Researcher: The target is ferritin: MTTPGRRFEELEPVWVLNQYRAAEIHGAGAIMRMSRLADDLALSTDLSRHLRDEAVHAWLWTKALRDIDGEIFDVEEPYQTRLGLHFGIPRTLTDLLALTWVSESRGVEQYESHLDLKDVPPNIRRTLRAILKDETWHVAYIREELERRGRLDPSVQSVIDRAQDADARAVAELALEGDAVTPLTAGAAV

The starting minibinder is: MARRSPKGDRIFDKILDDFLPGAEAWYREQKAKGPAIAHRKFLSLAKLRLSPRVMRRLVRRAKANGRSPDFIAFLESVAEDHEEWARRQ

In silico complex, binder last:
Amino acid sequence: MTTPGRRFEELEPVWVLNQYRAAEIHGAGAIMRMSRLADDLALSTDLSRHLRDEAVHAWLWTKALRDIDGEIFDVEEPYQTRLGLHFGIPRTLTDLLALTWVSESRGVEQYESHLDLKDVPPNIRRTLRAILKDETWHVAYIREELERRGRLDPSVQSVIDRAQDADARAVAELALEGDAVTPLTAGAAV
Amino acid sequence: MARRSPKGDRIFDKILDDFLPGAEAWYREQKAKGPAIAHRKFLSLAKLRLSPRVMRRLVRRAKANGRSPDFIAFLESVAEDHEEWARRQ
């Protein structure tokens, strides 16, 4: 539960919050693309709810940056770009679902680790908790859809493995570059 | 104390270099279905996962790696349209 003595201010909060904001915006884009490819009403409904949540989360991070007088800026070569490049060109809805599941799962771990930091300001803590409440079902419905597809097509597992490998590579590279967000997501490696 | 480490240009260039052979193979496959289809799909990917600056860097890496002139021209066309789209946002 407790991280090894890390404090909120030690992880460059303005940088970290801009990374979070960028991730929510990238996620919204991915969901919009998947919505155009969805092949049933249940999945389309889940994607629509998920899209709404990504937009709200991007706004919440924008408010959080304003609350700490942080500059809002573009993130250079973010995790999502590296993830996508390591995965390669997605060809199917299953590819996009796997990428989204991996990035959402990474985000949950990242936000949970952030809550364990020392001296997290109350408004940031509330924002993390509000977003995490939504993220549980986001990860769950995507995983359920991947499992459903995997029961019909065994190759779905290799797509998931490929996405997980891309995630591991992206995180390892950001860690080598000293990215302030990466220690929150690398687990024991920090 | 954590500090902002300089971005590793060599690391990111290697990511792009590793991506390029698969992207070129994808392009040849999609081009057979129609050049406009290949362009639309790659531009959609660029809007989703990349940026105009990353697209231009990808073009430079394709040239540096000696990729086919046809593929390089394709990437240049996508980069131009990506920049134009971004300017109109």

Every structure and outcome discussed here is predicted, and none comes from measurement.

Would L16→A in the binder leave binding unaffected?

Modeller: No, predicted binding drops sharply. L16, in the binder's first helix, rests against target L85. Alanine makes no lasting contact, the binder shifts, and its F12 loses touch with target E77. A methyl group is probably too small to support this hydrophobic patch. The starting design remains the incumbent, the best so far.

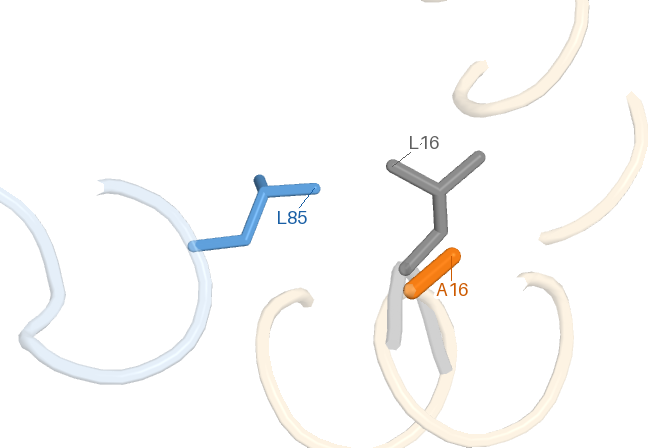
Binder substitution L16→A beside target L85, with the old side chain gray, the new one orange and the target blue. The close-ups each come from a single predicted structure, whose polar contacts are dashed; the description keeps to bonds found in a majority of the models.

Researcher: Is R57→D an upgrade?

Modeller: No, the prediction is more of a sidegrade, so the incumbent stays. R57, in the binder's third helix, forms a salt bridge with target E77. Aspartate finds no steady partner, and the binder adopts a different pose. The contacts don't explain why so much rearrangement costs so little.

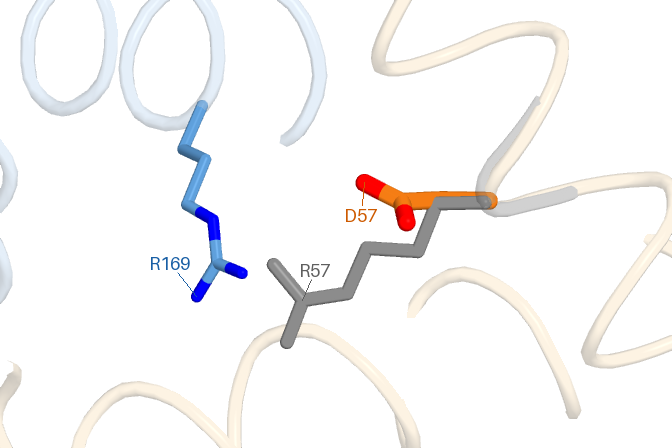
R57→D with target R169, the old binder overlaid on the new pose.

Researcher: Tell me whether F19→H improves affinity.

Modeller: No, predicted affinity falls steeply. The binder's F19 extends from the first helix across target L85, G88 and I89. With histidine, the binder cannot be placed reliably. That nonpolar surface probably suits a phenyl ring better than a smaller, polar ring that needs hydrogen-bond partners.

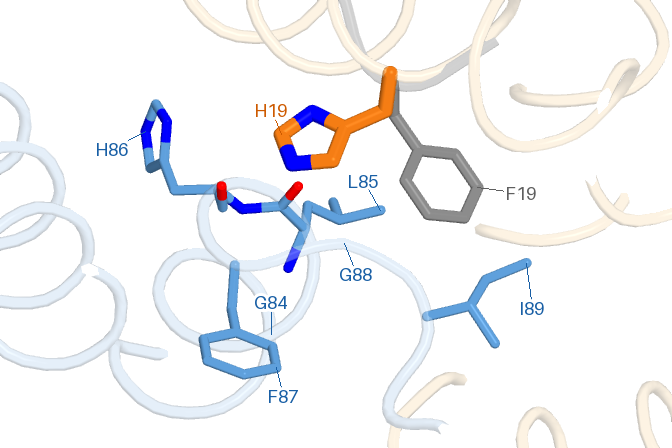
F19→H overlaid on the earlier pose, beside target residues G84 through I89.

Researcher: Does E29→R make this a weaker binder?

Modeller: Yes, it is modelled as far weaker. E29, on the binder's first helix, makes a salt bridge with target R91, whereas the mutant has no convincing bound arrangement. Arginine would put two positive charges together, plausibly turning attraction into repulsion.

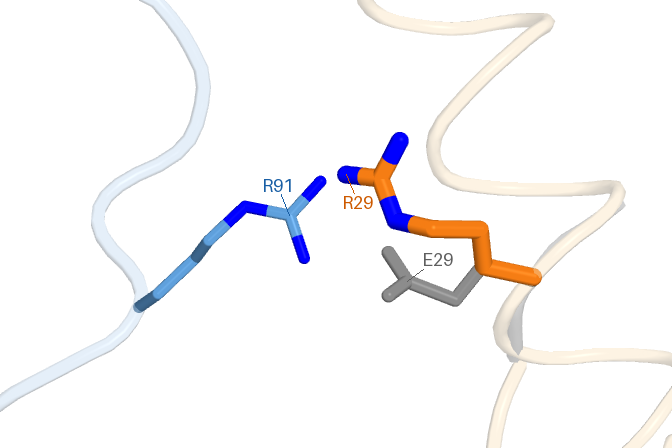
E29→R overlaid on the earlier pose, near target R91.

Researcher: Is it true that E29→D would leave binding unaffected?

Modeller: No, computed binding drops heavily. The binder's D29 still pairs with target R91, but the pose shifts, and binder R4 gains a salt bridge with target E76. Aspartate is one carbon shorter than glutamate, so keeping the pair may pull the binder out of position. Reach seems to matter alongside charge, and E29 stays.

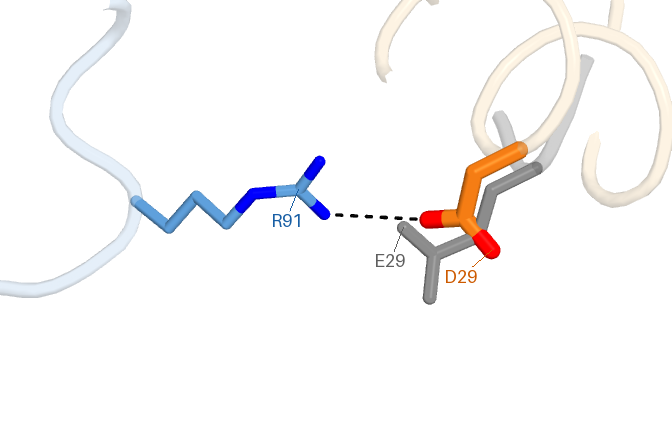
E29→D beside target R91.

Researcher: Is I15→L an upgrade?

Modeller: Yes, a predicted upgrade, and this mutant becomes the incumbent. In the binder's first helix, I15 lies against target L85, H86 and E173. Leucine keeps the first two and exchanges E173 for R82. Elsewhere, binder S44 gains a hydrogen bond to target R33, and binder L48 settles against target H26. Leucine is the same size but branches farther from the backbone, which may let the helix sit more snugly.

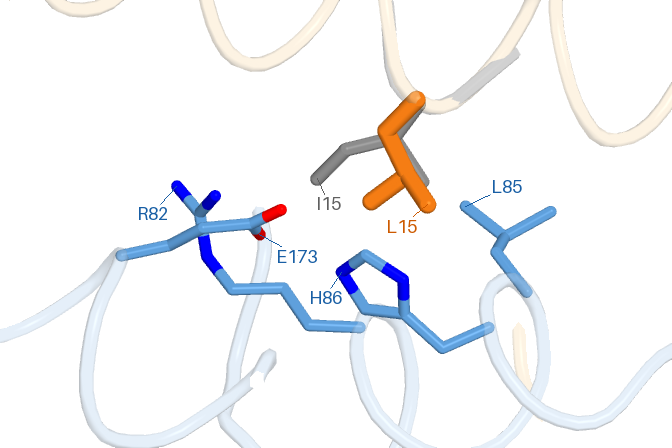
I15→L among target R82, L85, H86 and E173.

Researcher: Does affinity improve with A23→F?

Modeller: No, expected affinity falls far below the incumbent's. The binder's A23, in the first helix, only grazes target I89, and phenylalanine leaves the complex without a dependable pose. A light contact need not mean spare room: the ring probably crowds the target or neighbouring binder side chains.

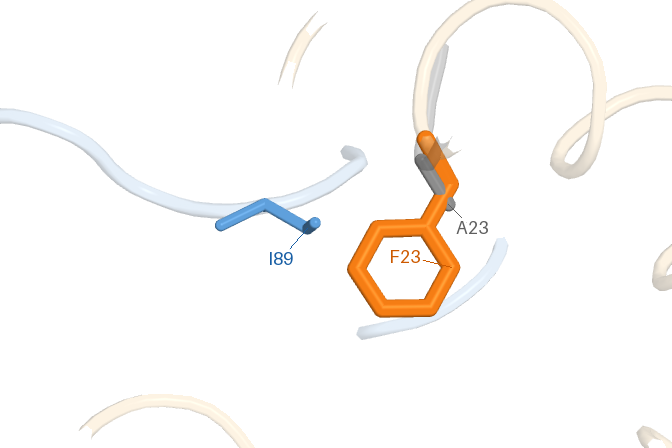
A23→F overlaid on the earlier pose, next to target I89.

Researcher: Does F42→M weaken binding?

Modeller: Yes, predicted binding is much weaker. F42, in the binder's second helix, presses on target I89. The mutant sits differently, with its methionine against target F8 instead. The rigid aromatic ring may hold the original site together in a way a flexible chain cannot.

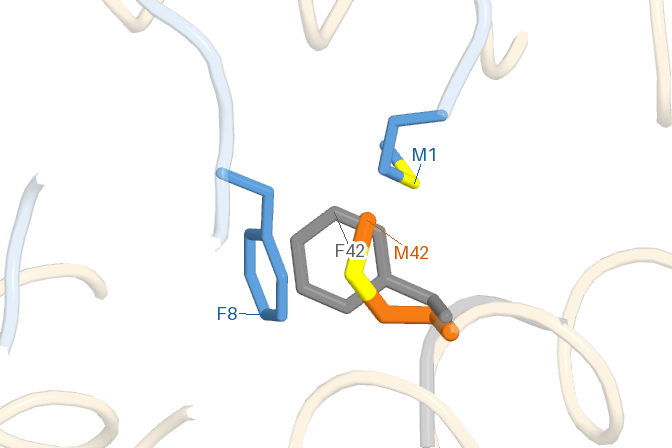
F42→M with target M1 and F8, the old binder overlaid on the new pose.

Researcher: Would binding be unaffected by V54→A?

Modeller: No, a large drop is predicted. V54, in the binder's third helix, only brushes target E77 and T81, yet the alanine mutant has no trustworthy placement. Such faint contacts don't explain the loss, though valine might brace the binder's own fold.

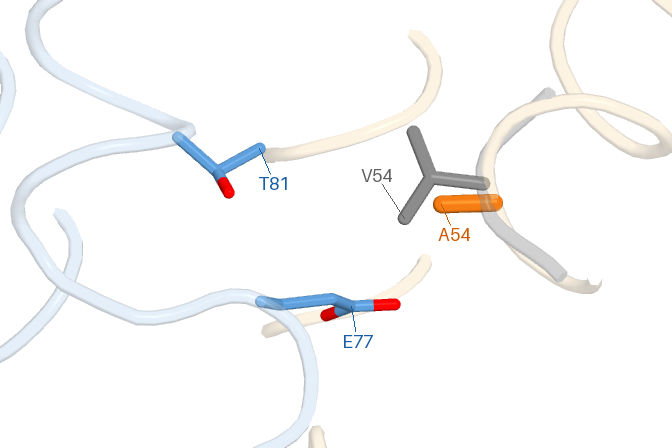
V54→A overlaid on the earlier pose, near target E77 and T81.

Researcher: Is L15→W an upgrade?

Modeller: No, it is modelled as a severe downgrade. The binder's L15 nestles among target R82, L85 and H86, and with tryptophan no clear binding mode emerges. Since leucine also beats isoleucine, this spot seems to select for shape, and the double ring is probably too bulky. The incumbent keeps leucine.

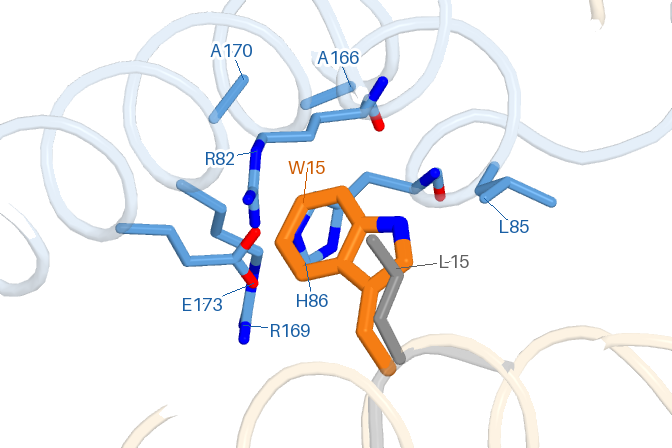
L15→W overlaid on the earlier pose, with target residues including R82, L85, H86 and E173.

Researcher: Tell me whether K41→E improves affinity.

Modeller: Yes, predicted affinity improves, and the substitution joins L15 in the incumbent. K41, on the binder's second helix, has no stable contact with ferritin. Glutamate just reaches target R33, while binder S44 loses its hydrogen bond to that arginine. These contacts alone hardly explain the gain, but replacing a positive charge with a negative one near target R33 and R36 is plausibly favourable.

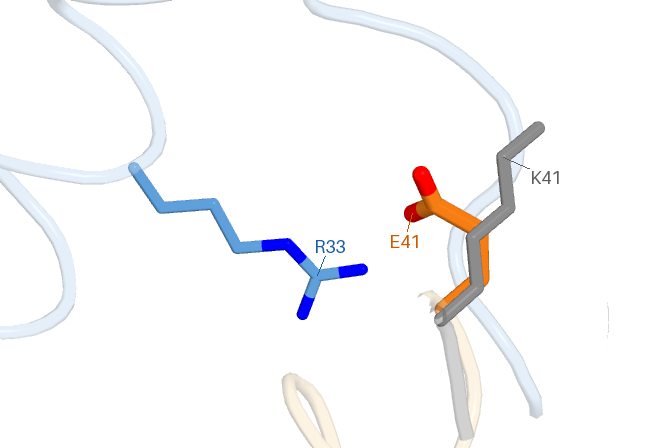
K41→E beside target R33.

Researcher: Does M1→I make the binder weaker?

Modeller: No, computed binding is essentially unchanged, and the substitution is not kept. The binder's M1 sits in the loop at the start of the chain, with no persistent target contact. Isoleucine only skims target F73, apparently too lightly to matter.

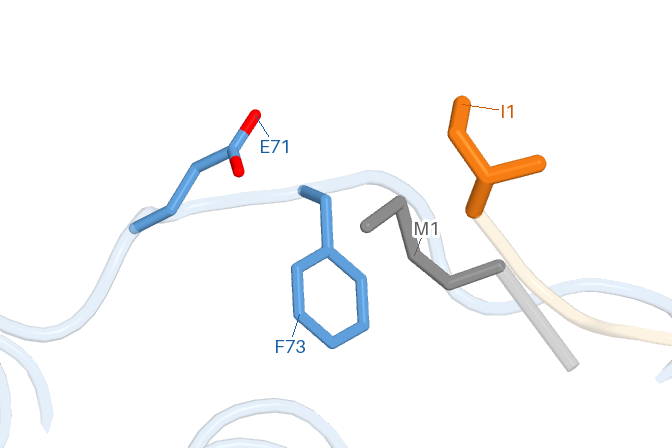
M1→I near target E71 and F73.

Researcher: Is it true that F12→L would leave binding unaffected?

Modeller: No, binding is predicted to drop. F12, in the binder's first helix, spans target E77, T81, R82 and L85, while leucine scarcely reaches L85. Other contacts reshuffle: binder E41 gains a salt bridge with target R36 and binder L45 meets target R33, but binder R4 and I11 lose target E77 and L176, respectively. The gains apparently cannot replace the ring's broad coverage.

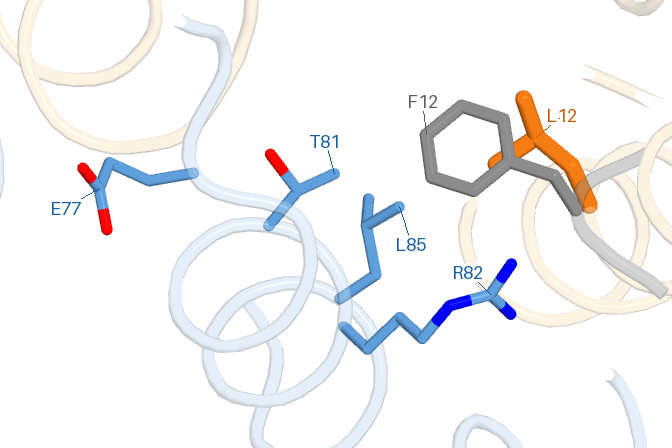
F12→L among target E77, T81, R82 and L85.

Researcher: Is I11→N an upgrade?

Modeller: No, it is a predicted sidegrade, so isoleucine stays. The binder's I11, in the first helix, leans on target E173 and L176, and asparagine holds neither. Among other changes, binder R4 trades its salt bridge with target E77 for contact with target E177. The hydrophobic contact at binder position 11 seems dispensable, or else the rearrangement compensates.

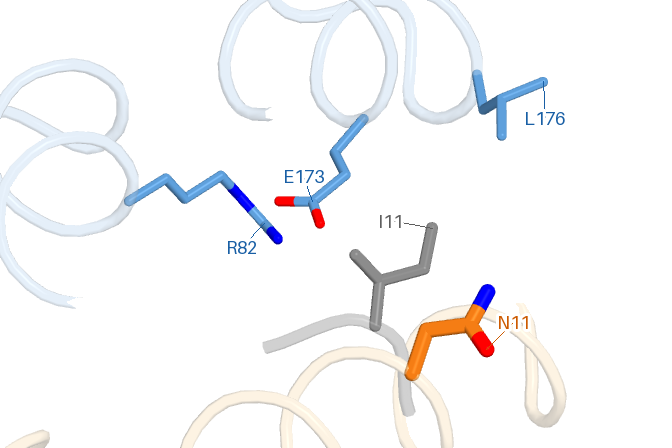
I11→N near target R82, E173 and L176.

Researcher: Does L45→F improve affinity?

Modeller: Yes, modelled affinity improves, making this mutant the incumbent. L45, in the binder's second helix, rests on target I89. Phenylalanine covers target G84 and P90 as well, and binder E41 now forms a salt bridge with target R33. Glycine leaves the backbone exposed and proline offers a nonpolar ring, so a broad aromatic face probably fits well here.

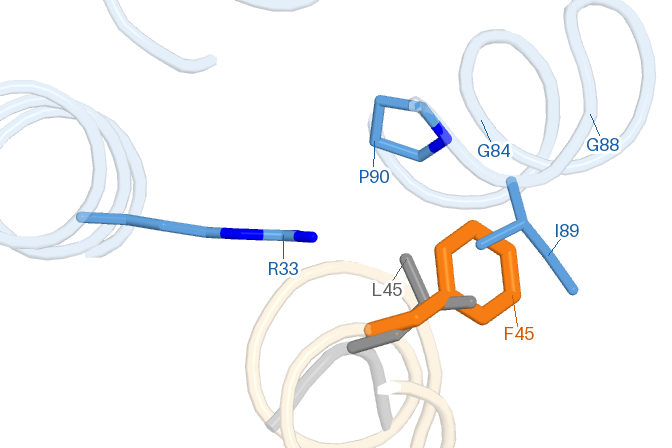
L45→F with target R33, G84, G88, I89 and P90.

Researcher: Does R53→N weaken binding?

Modeller: No, expected binding is about the same, and the incumbent stands. R53, in the binder's third helix, forms a salt bridge with target E76. Asparagine makes only glancing contact with that glutamate, but binder S51 gains a hydrogen bond to it, which may offset the loss.

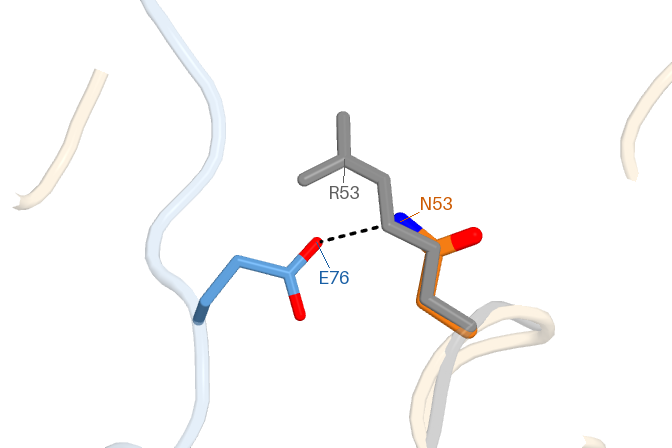
R53→N beside target E76.

Researcher: Would S44→W leave binding unaffected?

Modeller: Yes, predicted binding is essentially unaffected, so serine is retained. S44, on the binder's second helix, lightly touches target R33 and R36. Tryptophan lies against target R33, P90 and L96. The added contact brings no clear benefit, and the structure offers no obvious reason why.

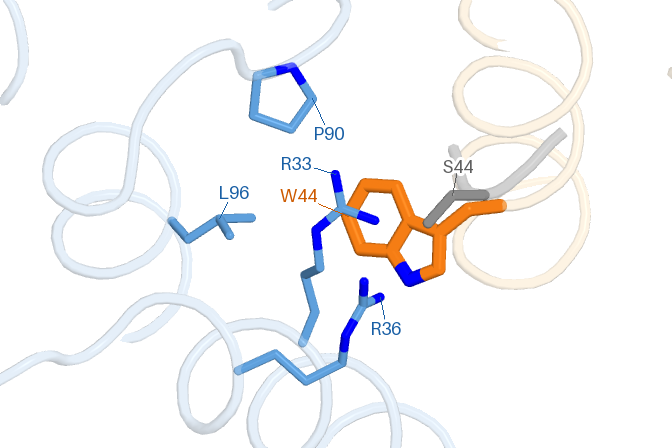
S44→W among target R33, R36, P90 and L96.

Researcher: Is L16→V an upgrade?

Modeller: No, it is computed to be a sidegrade, and leucine stays. Valine only grazes target L85, where the binder's L16 makes fuller contact, and binder R49 loses a hydrogen bond to the backbone of target Q80. Valine may retain enough hydrophobic bulk where alanine does not, although the two substitutions are made in different incumbents.

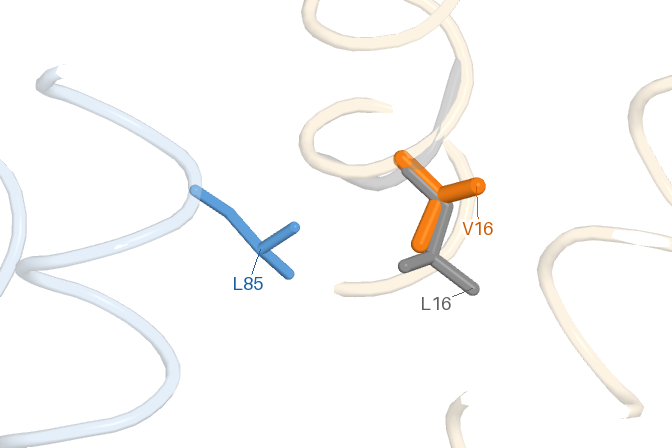
L16→V beside target L85.

Researcher: Which design is best overall?

Modeller: The incumbent carrying I15→L, K41→E and L45→F, which is predicted to bind far better than the starting design. Its sequence is: MARRSPKGDRIFDKLLDDFLPGAEAWYREQKAKGPAIAHREFLSFAKLRLSPRVMRRLVRRAKANGRSPDFIAFLESVAEDHEEWARRQ

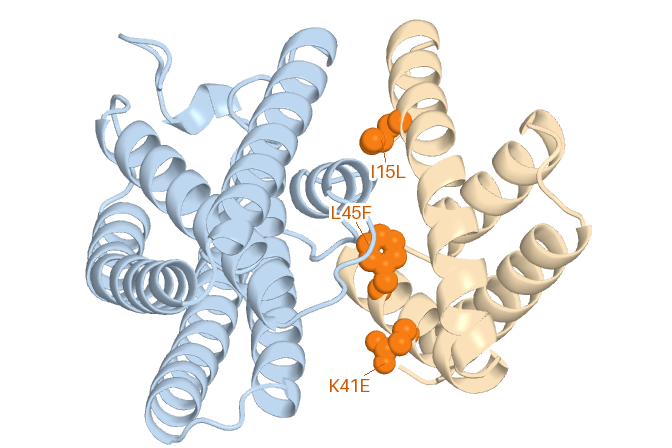
The final complex, with ferritin pale blue, the binder pale orange and its substituted side chains L15, E41 and F45 as orange spheres.

Researcher: What does this target want from a binder?

Modeller: The predictions favour a well-fitted hydrophobic face over ferritin's stretch from T81 to P90, centred on L85 and I89. On the binder, that means phenylalanine at positions 12, 19, 42 and 45, leucine at 15, and leucine or valine at 16. Binder W26, L48, R49 and L50 also line the modelled interface, though no mutant tests them.

Around that core, the predictions favour binder glutamates facing ferritin's arginines: E29 opposite target R91, and E41 opposite target R33. The binder's salt bridges from R53 and R57 each appear more expendable, and its positions 1, 11 and 44 tolerate the substitutions tried without benefit.

The binder changes predicted to hurt are large rings at 15 or 23, alanine at 16 or 54, and smaller, more polar or more flexible replacements for the rings at 12, 19 and 42. At 29, they include both reversing the charge and shortening the side chain that carries it.